# Mutations in a nanobody modelled against a fungal GST C-terminal domain

A glutamate on an exposed helix marked the site on the target, a GST C-terminal domain-containing protein from Aspergillaceae. All structures were computed, and every gain, loss or tie in binding was judged by calculation rather than measured.

Target sequence: MNVFDEEKRGFTALYTPSRSEDGITVAILLELLRQPHSVHIVDKVEAINDVEARNTATLLPAIVDTADSGVKKIIDGNLITEYLLGRYDKDLKLSCPEGSNQAREVDDWLSFLNGSAHHFQPPSGDNLSGEETTPSVREVLRIYLHLEQQLQKMLTQYLVGSRLTLADLVAFPFAATADSYGLDLERFPQVTALYNRLMSEHFVRRALAAVKIA

Starting nanobody (VHH): QVQLQESGGGLVQAGGSLRLSCTVSGRDSNVLLTGWFRQAAGKGREFVAAMGSRSGGTYHTDSVKGRFTISKDSAKNTMYLQMNSLKPEDTAVYYCAHLTSPSRFYRAENYDNWGQGTQVTVSS

Co-folded model of the target and the binder:
């Protein structure tokens, strides 16, 4: 292999609270994509030790992605997964064929999961800086009930068919943090099965260890 | 060259529904989000909603939360904004646009490549 065939490798610093569902998704994605990275547990943007990132980021999680050239990009919130897939998923590990029914099913799941759990209130009126909110117990319970119903109805191993997709990676953290919401995972057999299936993967376990959950 | 075209606007009574479409011609692998903005007469463009091109991550401004739903059909290269329970305050020209660099997604000045807009008018 000559120099022109080698992919340039950068380094990604992830800043996240330990029990952030979005942070867990990003950590899993970095492991799956085999991106060189570090994980830094922080409770607020002000605790990020990279000055440019602290001054630029609005939300947690946040990443600092540094190219081999030294050029930095700071990405936060739901933009992170979009950025990482666009830049680093060259082997299409999580992609479905464009226009397929599977791609549409993944899109439907992501719209539901993100629409149910992720709320950002941009600056308006008296709220000059915008506001990140965490999901309520009711919102997480709604996610669980929908997951349970769909997985039982379809009798599939994964949210979309019989292989891993981004939908599973976005859903999984809600099961991994069930105790934060006082929810008993044993009452949801299909969510439990999904959790156990993802936990059987080495890259998932490495990600959970990095974010200080397991 | 990538071009965006909005459609689906029109006149509707308060409480009604409309579905807007944003159809993309061409391809740009650098697009992070496709966003909807709106501009009422005499005002600037304000953020309404956005969706990630690959991740399906979504954002909604607080005033449309629970009423507007963003979705996409990758087969048709089209993003949709389903607008329910419309109010006269939703009257505006609606634009879709691409975000191609990491930045504050709710600021119109950070977006590239805008559509021509489609008028939504909600009567009392």
């Amino acid at each position: 292999m000559n120099v022109f065939d080698e992919e340039k490798r950068g380094f990604t610093a992830l800043y996240t609270p330990s029990r952030s569902e979005d942070g867990i998704t990003v950590a899993i994605l970095l492991e799956l994509l085999r991106q060189p990275h570090s994980v830094h547990i922080v409770d607020k943007v002000e605790a990020i030790n990279d000055v440019e990132a602290r001054n630029t980021a609005t939300l947690l999680p946040a990443i600092v992605d540094t190219a081999d050239s030294g050029v930095k990009k700071i990405i936060d919130g739901n933009l992170i997964t979009e950025y990482l897939l666009g830049r680093y998923d060259k082997d299409l590990k999580l992609s479905c064929p464009e226009g397929s029914n599977q791609a549409r099913e993944v899109d439907d799941w992501l719209s539901f999961l993100n629409g149910s759990a992720h709320h950002f209130q941009p600056p308006s009126g008296d709220n000059l800086s915008g506001e990140e909110t965490t999901p309520s117990v009711r919102e997480v319970l709604r996610i669980y009930l929908h997951l349970e119903q769909q997985l039982q109805k379809m009798l599939t191993q994964y949210l979309v068919g019989s292989r891993l997709t981004l939908a599973d990676l976005v859903a999984f953290p809600f099961a991994a943090t069930a105790d934060s919401y006082g929810l008993d995972l044993e009452r949801f057999p299909q969510v439990t099965a999904l959790y156990n299936r993802l936990m059987s993967e080495h890259f998932v376990r490495r990600a959970l260890a990095a974010v200080k959950i397991a | 060259q990538v071009q965006l075209q909005e459609s689906g606007g029109g006149l509707v009574q308060a409480g009604g529904s409309l579905r807007l479409s944003c159809t993309v011609s061409g391809r740009d692998s650098n697009v992070l989000l496709t966003g909807w903005f709106r501009q009422a007469a005499g005002k600037g463009r304000e953020f309404v909603a956005a969706m990630g091109s690959r991740s399906g991550g979504t954002y909604h401004t607080d005033s449309v939360k629970g009423r507007f739903t963003i979705s996409k059909d990758s087969a048709k290269n089209t993003m949709y904004l389903q607008m329910n329970s419309l109010k006269p305050e939703d009257t505006a020209v609606y634009y879709c646009a691409h975000l191609t660099s990491p930045s504050r997604f709710y600021r119109a000045e950070n977006y590239d490549n805008w559509g021509q807009g489609t008028q939504v008018t909600v009567s009392s």

Residues were numbered sequentially along each chain, not by an antibody scheme. In the starting model, the binder's CDR2 hydrogen-bonded to that glutamate, target Glu82. CDR1 lay against target Leu79 and Tyr83, while CDR3 reached target Ile75 and the loop around Pro122. Each variant was made from and compared with the reference, the best binder up to that point.

## 1. p.Ser55Thr

Following p.Ser55Thr in CDR2, the binder was predicted to bind more tightly. Threonine kept serine's contact with target Thr81 and its hydrogen bonds to Glu82, and added a backbone hydrogen bond to target Asn114. Its branched side chain may have steadied the loop while preserving the hydroxyl. This variant became the reference.

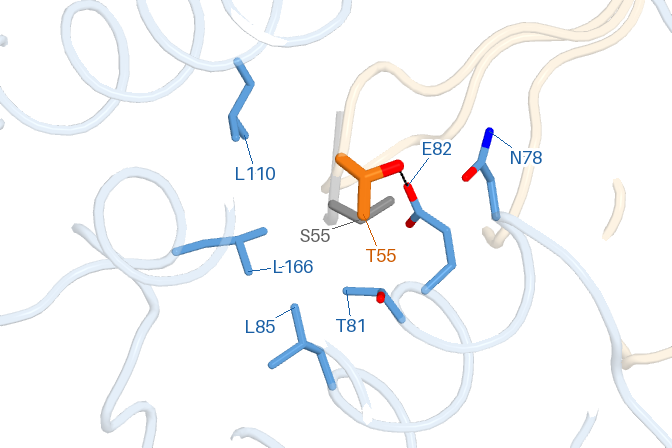
p.Ser55Thr near target Thr81, Glu82 and Leu85, with the old side chain gray, the new one orange and target residues blue. Each close-up shows one of several predicted models, with close polar atoms joined by dashes; some don't hold up in repeat predictions, and the text doesn't count them.

## 2. p.Gly57Arg and p.Phe105Tyr

Next to the reference, the p.Gly57Arg and p.Phe105Tyr variant bound better in the model. In CDR2, glycine had only grazed target Asn114, whereas the long, charged arginine formed a salt bridge with target Asp22 and hydrogen bonds with Asn78 and Asn114. In CDR3, the ring at 105 moved from target Phe120 to Pro122. Binder Arg104 also reached target Leu128, and binder Arg107 paired with target Asp126. Both mutations were carried forward, their contributions unresolved.

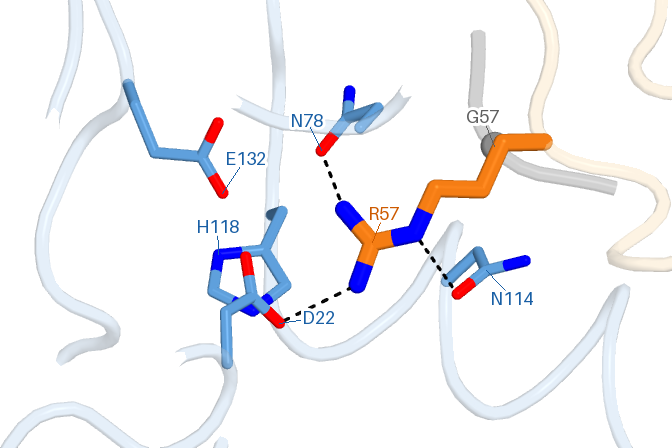
p.Gly57Arg with target Asp22, Asn78 and Asn114.

## 3. p.Pro102Phe and p.Arg104Phe

For p.Pro102Phe with p.Arg104Phe in CDR3, predicted binding was far worse. Proline had rested against target Ile75 and Tyr83, and arginine against target Leu128. The variant could not be placed reliably, so crowding by the new rings was only a possible explanation.

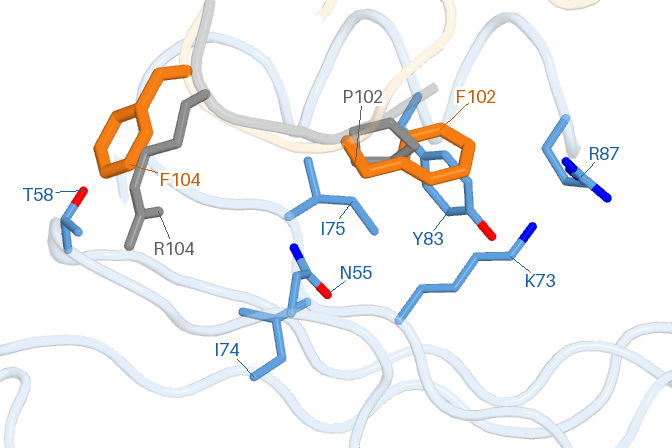
p.Pro102Phe and p.Arg104Phe with target Lys73, Ile75 and Tyr83.

## 4. p.Gly52Arg and p.Tyr106Gly

Given p.Gly52Arg and p.Tyr106Gly, the variant was expected to fall far short of the reference. It had no dependable binding mode. Arginine may have lacked room where CDR2's glycine had skirted target Glu82, and CDR3 lost the ring that had met target Pro123 and Leu128.

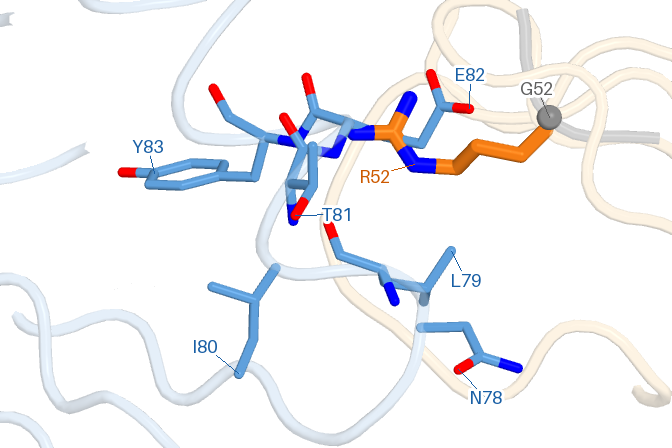
p.Gly52Arg laid onto the earlier pose, beside target Leu79 and Glu82.

## 5. p.Tyr59Lys and p.Ser103Gly

With p.Tyr59Lys and p.Ser103Gly, the modelled grip was about the same, although the pose differed. In CDR2, tyrosine's contact with target Phe120 gave way to a lysine with no steady partner. In CDR3, serine had brushed target Leu79, and glycine brushed Asp76 and Leu79. Neither mutation was kept.

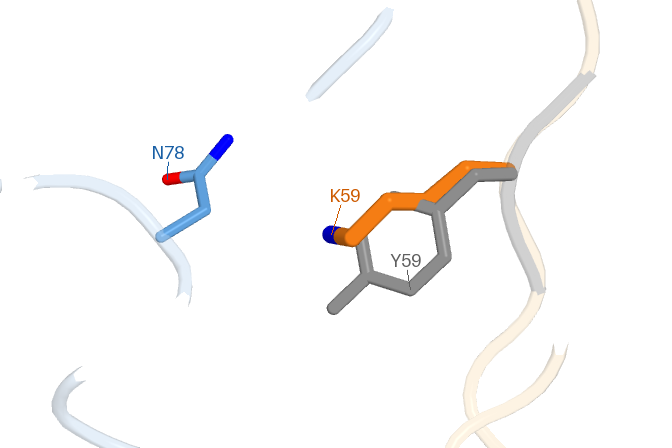
p.Tyr59Lys near target Asn78, with the old binder laid onto the new pose.

## 6. p.Leu33Phe and p.Tyr106Asp

After p.Leu33Phe and p.Tyr106Asp, the binder was predicted to bind far less tightly. Its position on the target became uncertain. Phenylalanine may have been too bulky where CDR1's leucine had met target Leu79, while aspartate was a poor chemical match for tyrosine's nonpolar partners, target Pro123 and Leu128.

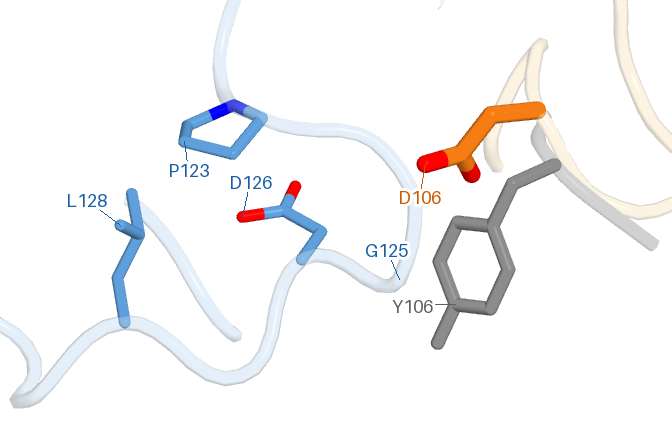
p.Tyr106Asp with target Pro123, Asp126 and Leu128.

## 7. p.Arg57Lys

Beside the reference, the p.Arg57Lys variant was computed to bind about equally well. Lysine still lay along target Asn78 and Asn114 but lacked arginine's hydrogen bonds and its salt bridge to target Asp22. The CDR3 contacts with target Leu128 and Asp126 also disappeared. These interactions therefore seemed dispensable, though arginine was retained.

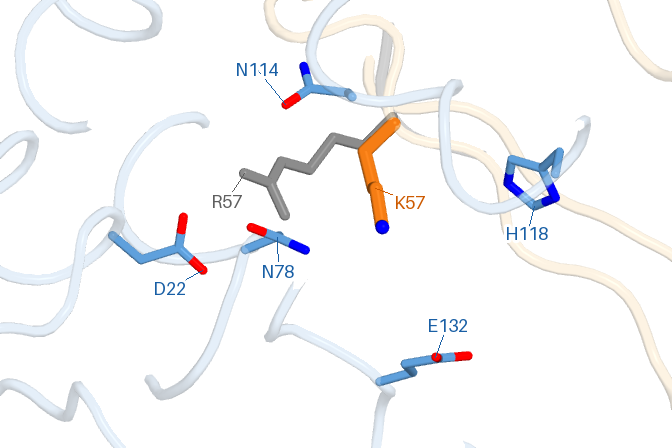
p.Arg57Lys with target Asp22, Asn78 and Asn114.

## 8. p.Gly52Pro and p.Pro102Gly

For p.Gly52Pro with p.Pro102Gly, predicted binding was worse. The new proline pressed against target Glu82, and the new glycine traded contact with target Ile75 and Tyr83 for a main-chain hydrogen bond with Ile74. The pose shifted, bringing binder Ser103 against target Asp76. CDR2 lost the Ser53 bond to target Glu82, the Thr55 contact with target Thr81 and the Arg57 salt bridge, suggesting a disturbed loop.

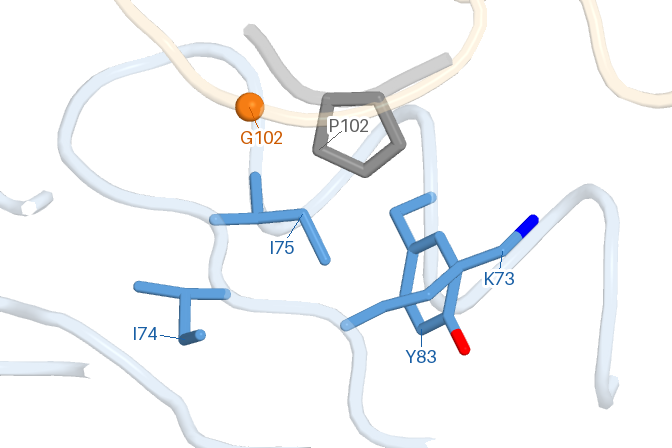
p.Pro102Gly with target Ile74, Ile75 and Tyr83.

## 9. p.Leu33Phe and p.Leu99Ile

Given p.Leu33Phe and p.Leu99Ile, the variant was expected to fall well below the reference, by a large margin. No trustworthy pose emerged. Both leucines, from CDR1 and CDR3, had touched target Leu79, so this nonpolar cluster may have depended on shape as well as hydrophobicity. Because p.Leu33Phe was never tested alone, its role remained unproven.

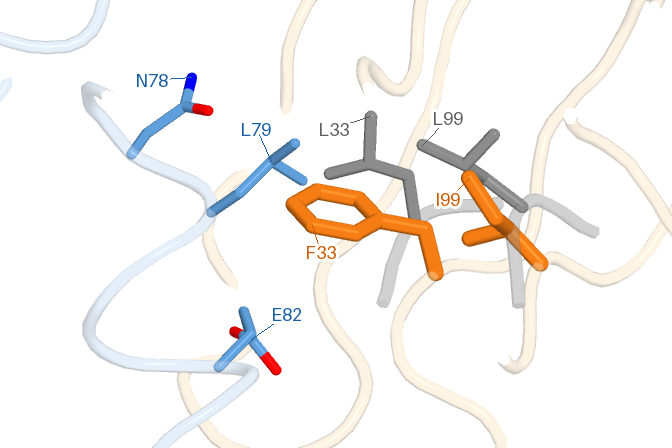
p.Leu33Phe and p.Leu99Ile near target Leu79 and Glu82.

## 10. p.Ser29Gly

With p.Ser29Gly in CDR1, the predicted grip was about the same. Serine had only skimmed target Gly86, and glycine made no lasting contact, consistent with a peripheral position. Binder Tyr106 gained contact with target Pro122, while CDR3 again released target Leu128 and Asp126. The reference stood.

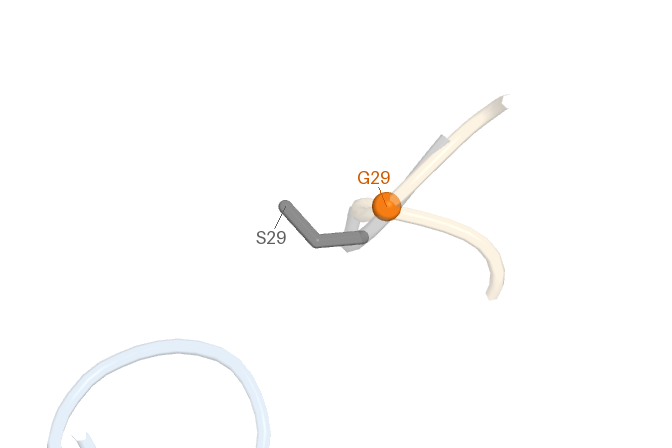
p.Ser29Gly, with no target residue close enough to be drawn.

## 11. p.Arg107His

Following p.Arg107His in CDR3, the binder was predicted to bind about as tightly as the reference. The shorter, mostly neutral histidine gave up the salt bridge to target Asp126, and binder Arg104 left target Leu128. These contacts evidently added little. The mutation was not kept.

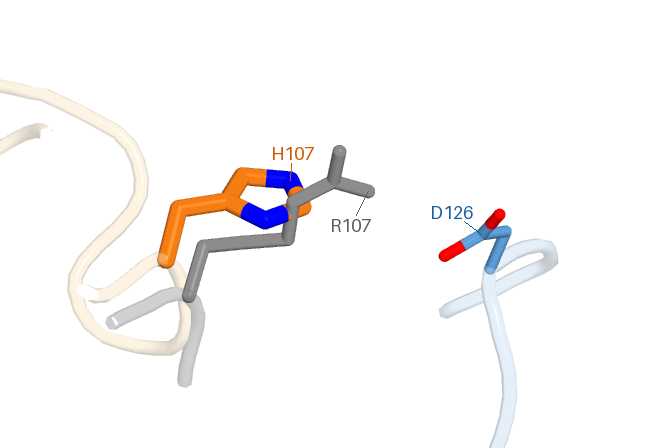
p.Arg107His with target Asp126.

## 12. p.Pro102Tyr

Compared with the reference, the p.Pro102Tyr variant bound far worse in the model and could not be positioned with confidence. This single mutation suggested that the space proline occupied beside target Ile75 and Tyr83 did not accept a large ring, in line with the earlier phenylalanine variant.

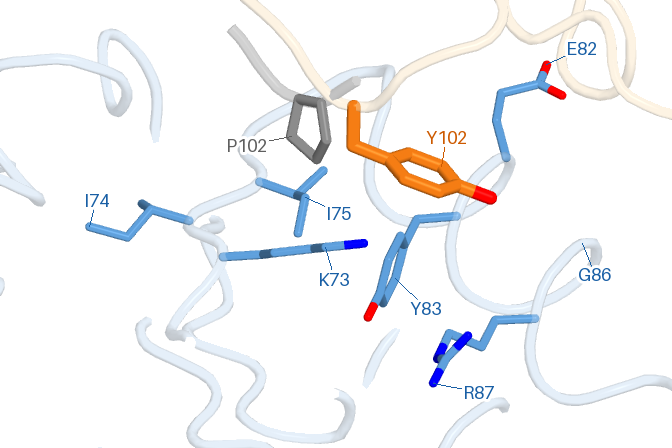
p.Pro102Tyr with target Lys73, Ile75 and Tyr83.

## 13. p.Gly56Ala and p.Pro102Ser

For p.Gly56Ala with p.Pro102Ser, predicted binding was far better. In CDR2, glycine had lightly touched target Glu82 and Asn114, whereas alanine grazed Asp107, Leu110, Ser111 and Asn114. Serine exchanged proline's packing for light contact with target Ile75 and Leu79. Binder Arg54 gained packing against target Glu82 and a hydrogen bond to its backbone, and binder Ser29 bonded to the backbone of target Gly86. The Arg57 bond to target Asn78 and the CDR3 contacts with target Leu128 and Asp126 were lost.

Alanine may have stiffened CDR2, or serine may have let CDR3 settle, but neither was tested alone. Both entered the reference.

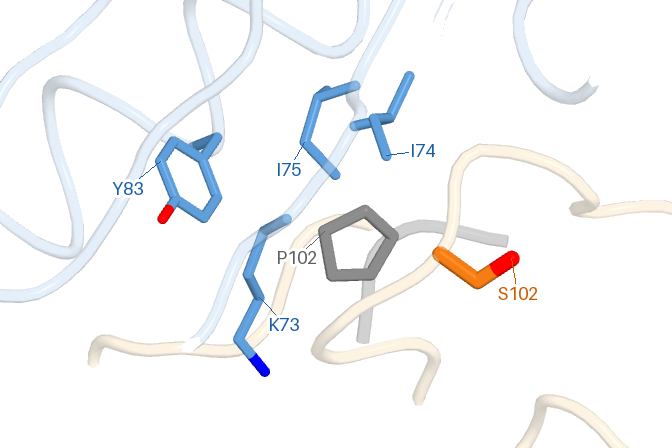
p.Pro102Ser with target Lys73, Ile75 and Tyr83.

## 14. p.Leu32Met and p.Gly52Lys

Given p.Leu32Met and p.Gly52Lys, the variant was expected to trail far behind the reference. In CDR1, methionine kept leucine's contacts with target Glu82 and Tyr83 and added Ile75 and Leu79. Lysine, unlike glycine, lay against target Leu79 and Glu82 and bonded to the Asn78 backbone. However, hydrogen bonds from binder Ser53 and Thr55 to target Glu82 were lost, as was contact with target Thr81. The new contacts apparently did not compensate.

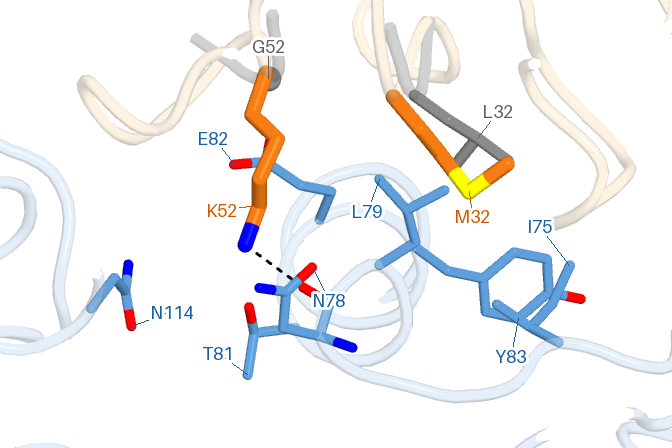
p.Leu32Met and p.Gly52Lys with target Leu79, Glu82 and Tyr83.

## 15. p.Thr55Pro

With p.Thr55Pro, the modelled grip was far worse. Threonine's interactions with target Thr81, Glu82 and Asn114 gave way to contact with Leu110 alone. The pose shifted: binder Ser29 lost its bond to target Gly86, and binder Arg54 lost contacts with target Glu82 while bonding to target Ser95. Proline has neither a hydroxyl nor a backbone NH, which probably explained the disruption.

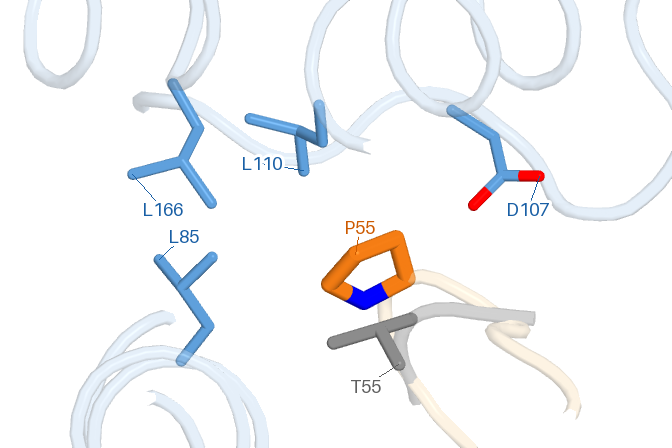
p.Thr55Pro near target Leu85 and Leu110, with the old binder laid onto the new pose.

## The resulting design

The best design was variant 13, carrying p.Ser55Thr, p.Gly56Ala, p.Gly57Arg, p.Pro102Ser and p.Phe105Tyr. It was predicted to bind far better than the starting nanobody, with a confidently modelled interface.

Final sequence: QVQLQESGGGLVQAGGSLRLSCTVSGRDSNVLLTGWFRQAAGKGREFVAAMGSRTARTYHTDSVKGRFTISKDSAKNTMYLQMNSLKPEDTAVYYCAHLTSSSRYYRAENYDNWGQGTQVTVSS

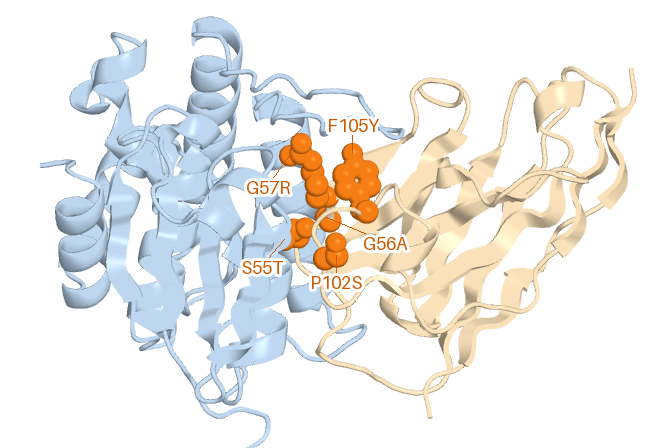
The final complex, with the target pale blue, the binder pale orange and side chains that differ from the start as orange spheres.

## What the predictions favored

The predictions favored a CDR2 fitted closely around target Glu82, with backbone hydrogen bonds from binder residues 53 to 55, a salt bridge from Arg54 and threonine's hydroxyl at 55. Arginine or lysine at 57 suited target Asn78 and Asn114. Binder leucines at 32 and 33 covered target Tyr83 and Leu79, and the best design paired small residues, alanine at 56 and serine at 102. Salt bridges to target Asp22 and Asp126 appeared optional.

The clearest changes to avoid in the binder were proline at 55 and a large ring at 102. Replacing Gly52, Leu33 or Tyr106 also always accompanied weaker predicted binding, though only in paired mutations. Extra contacts did not help when the hydrogen bonds to target Glu82 were sacrificed.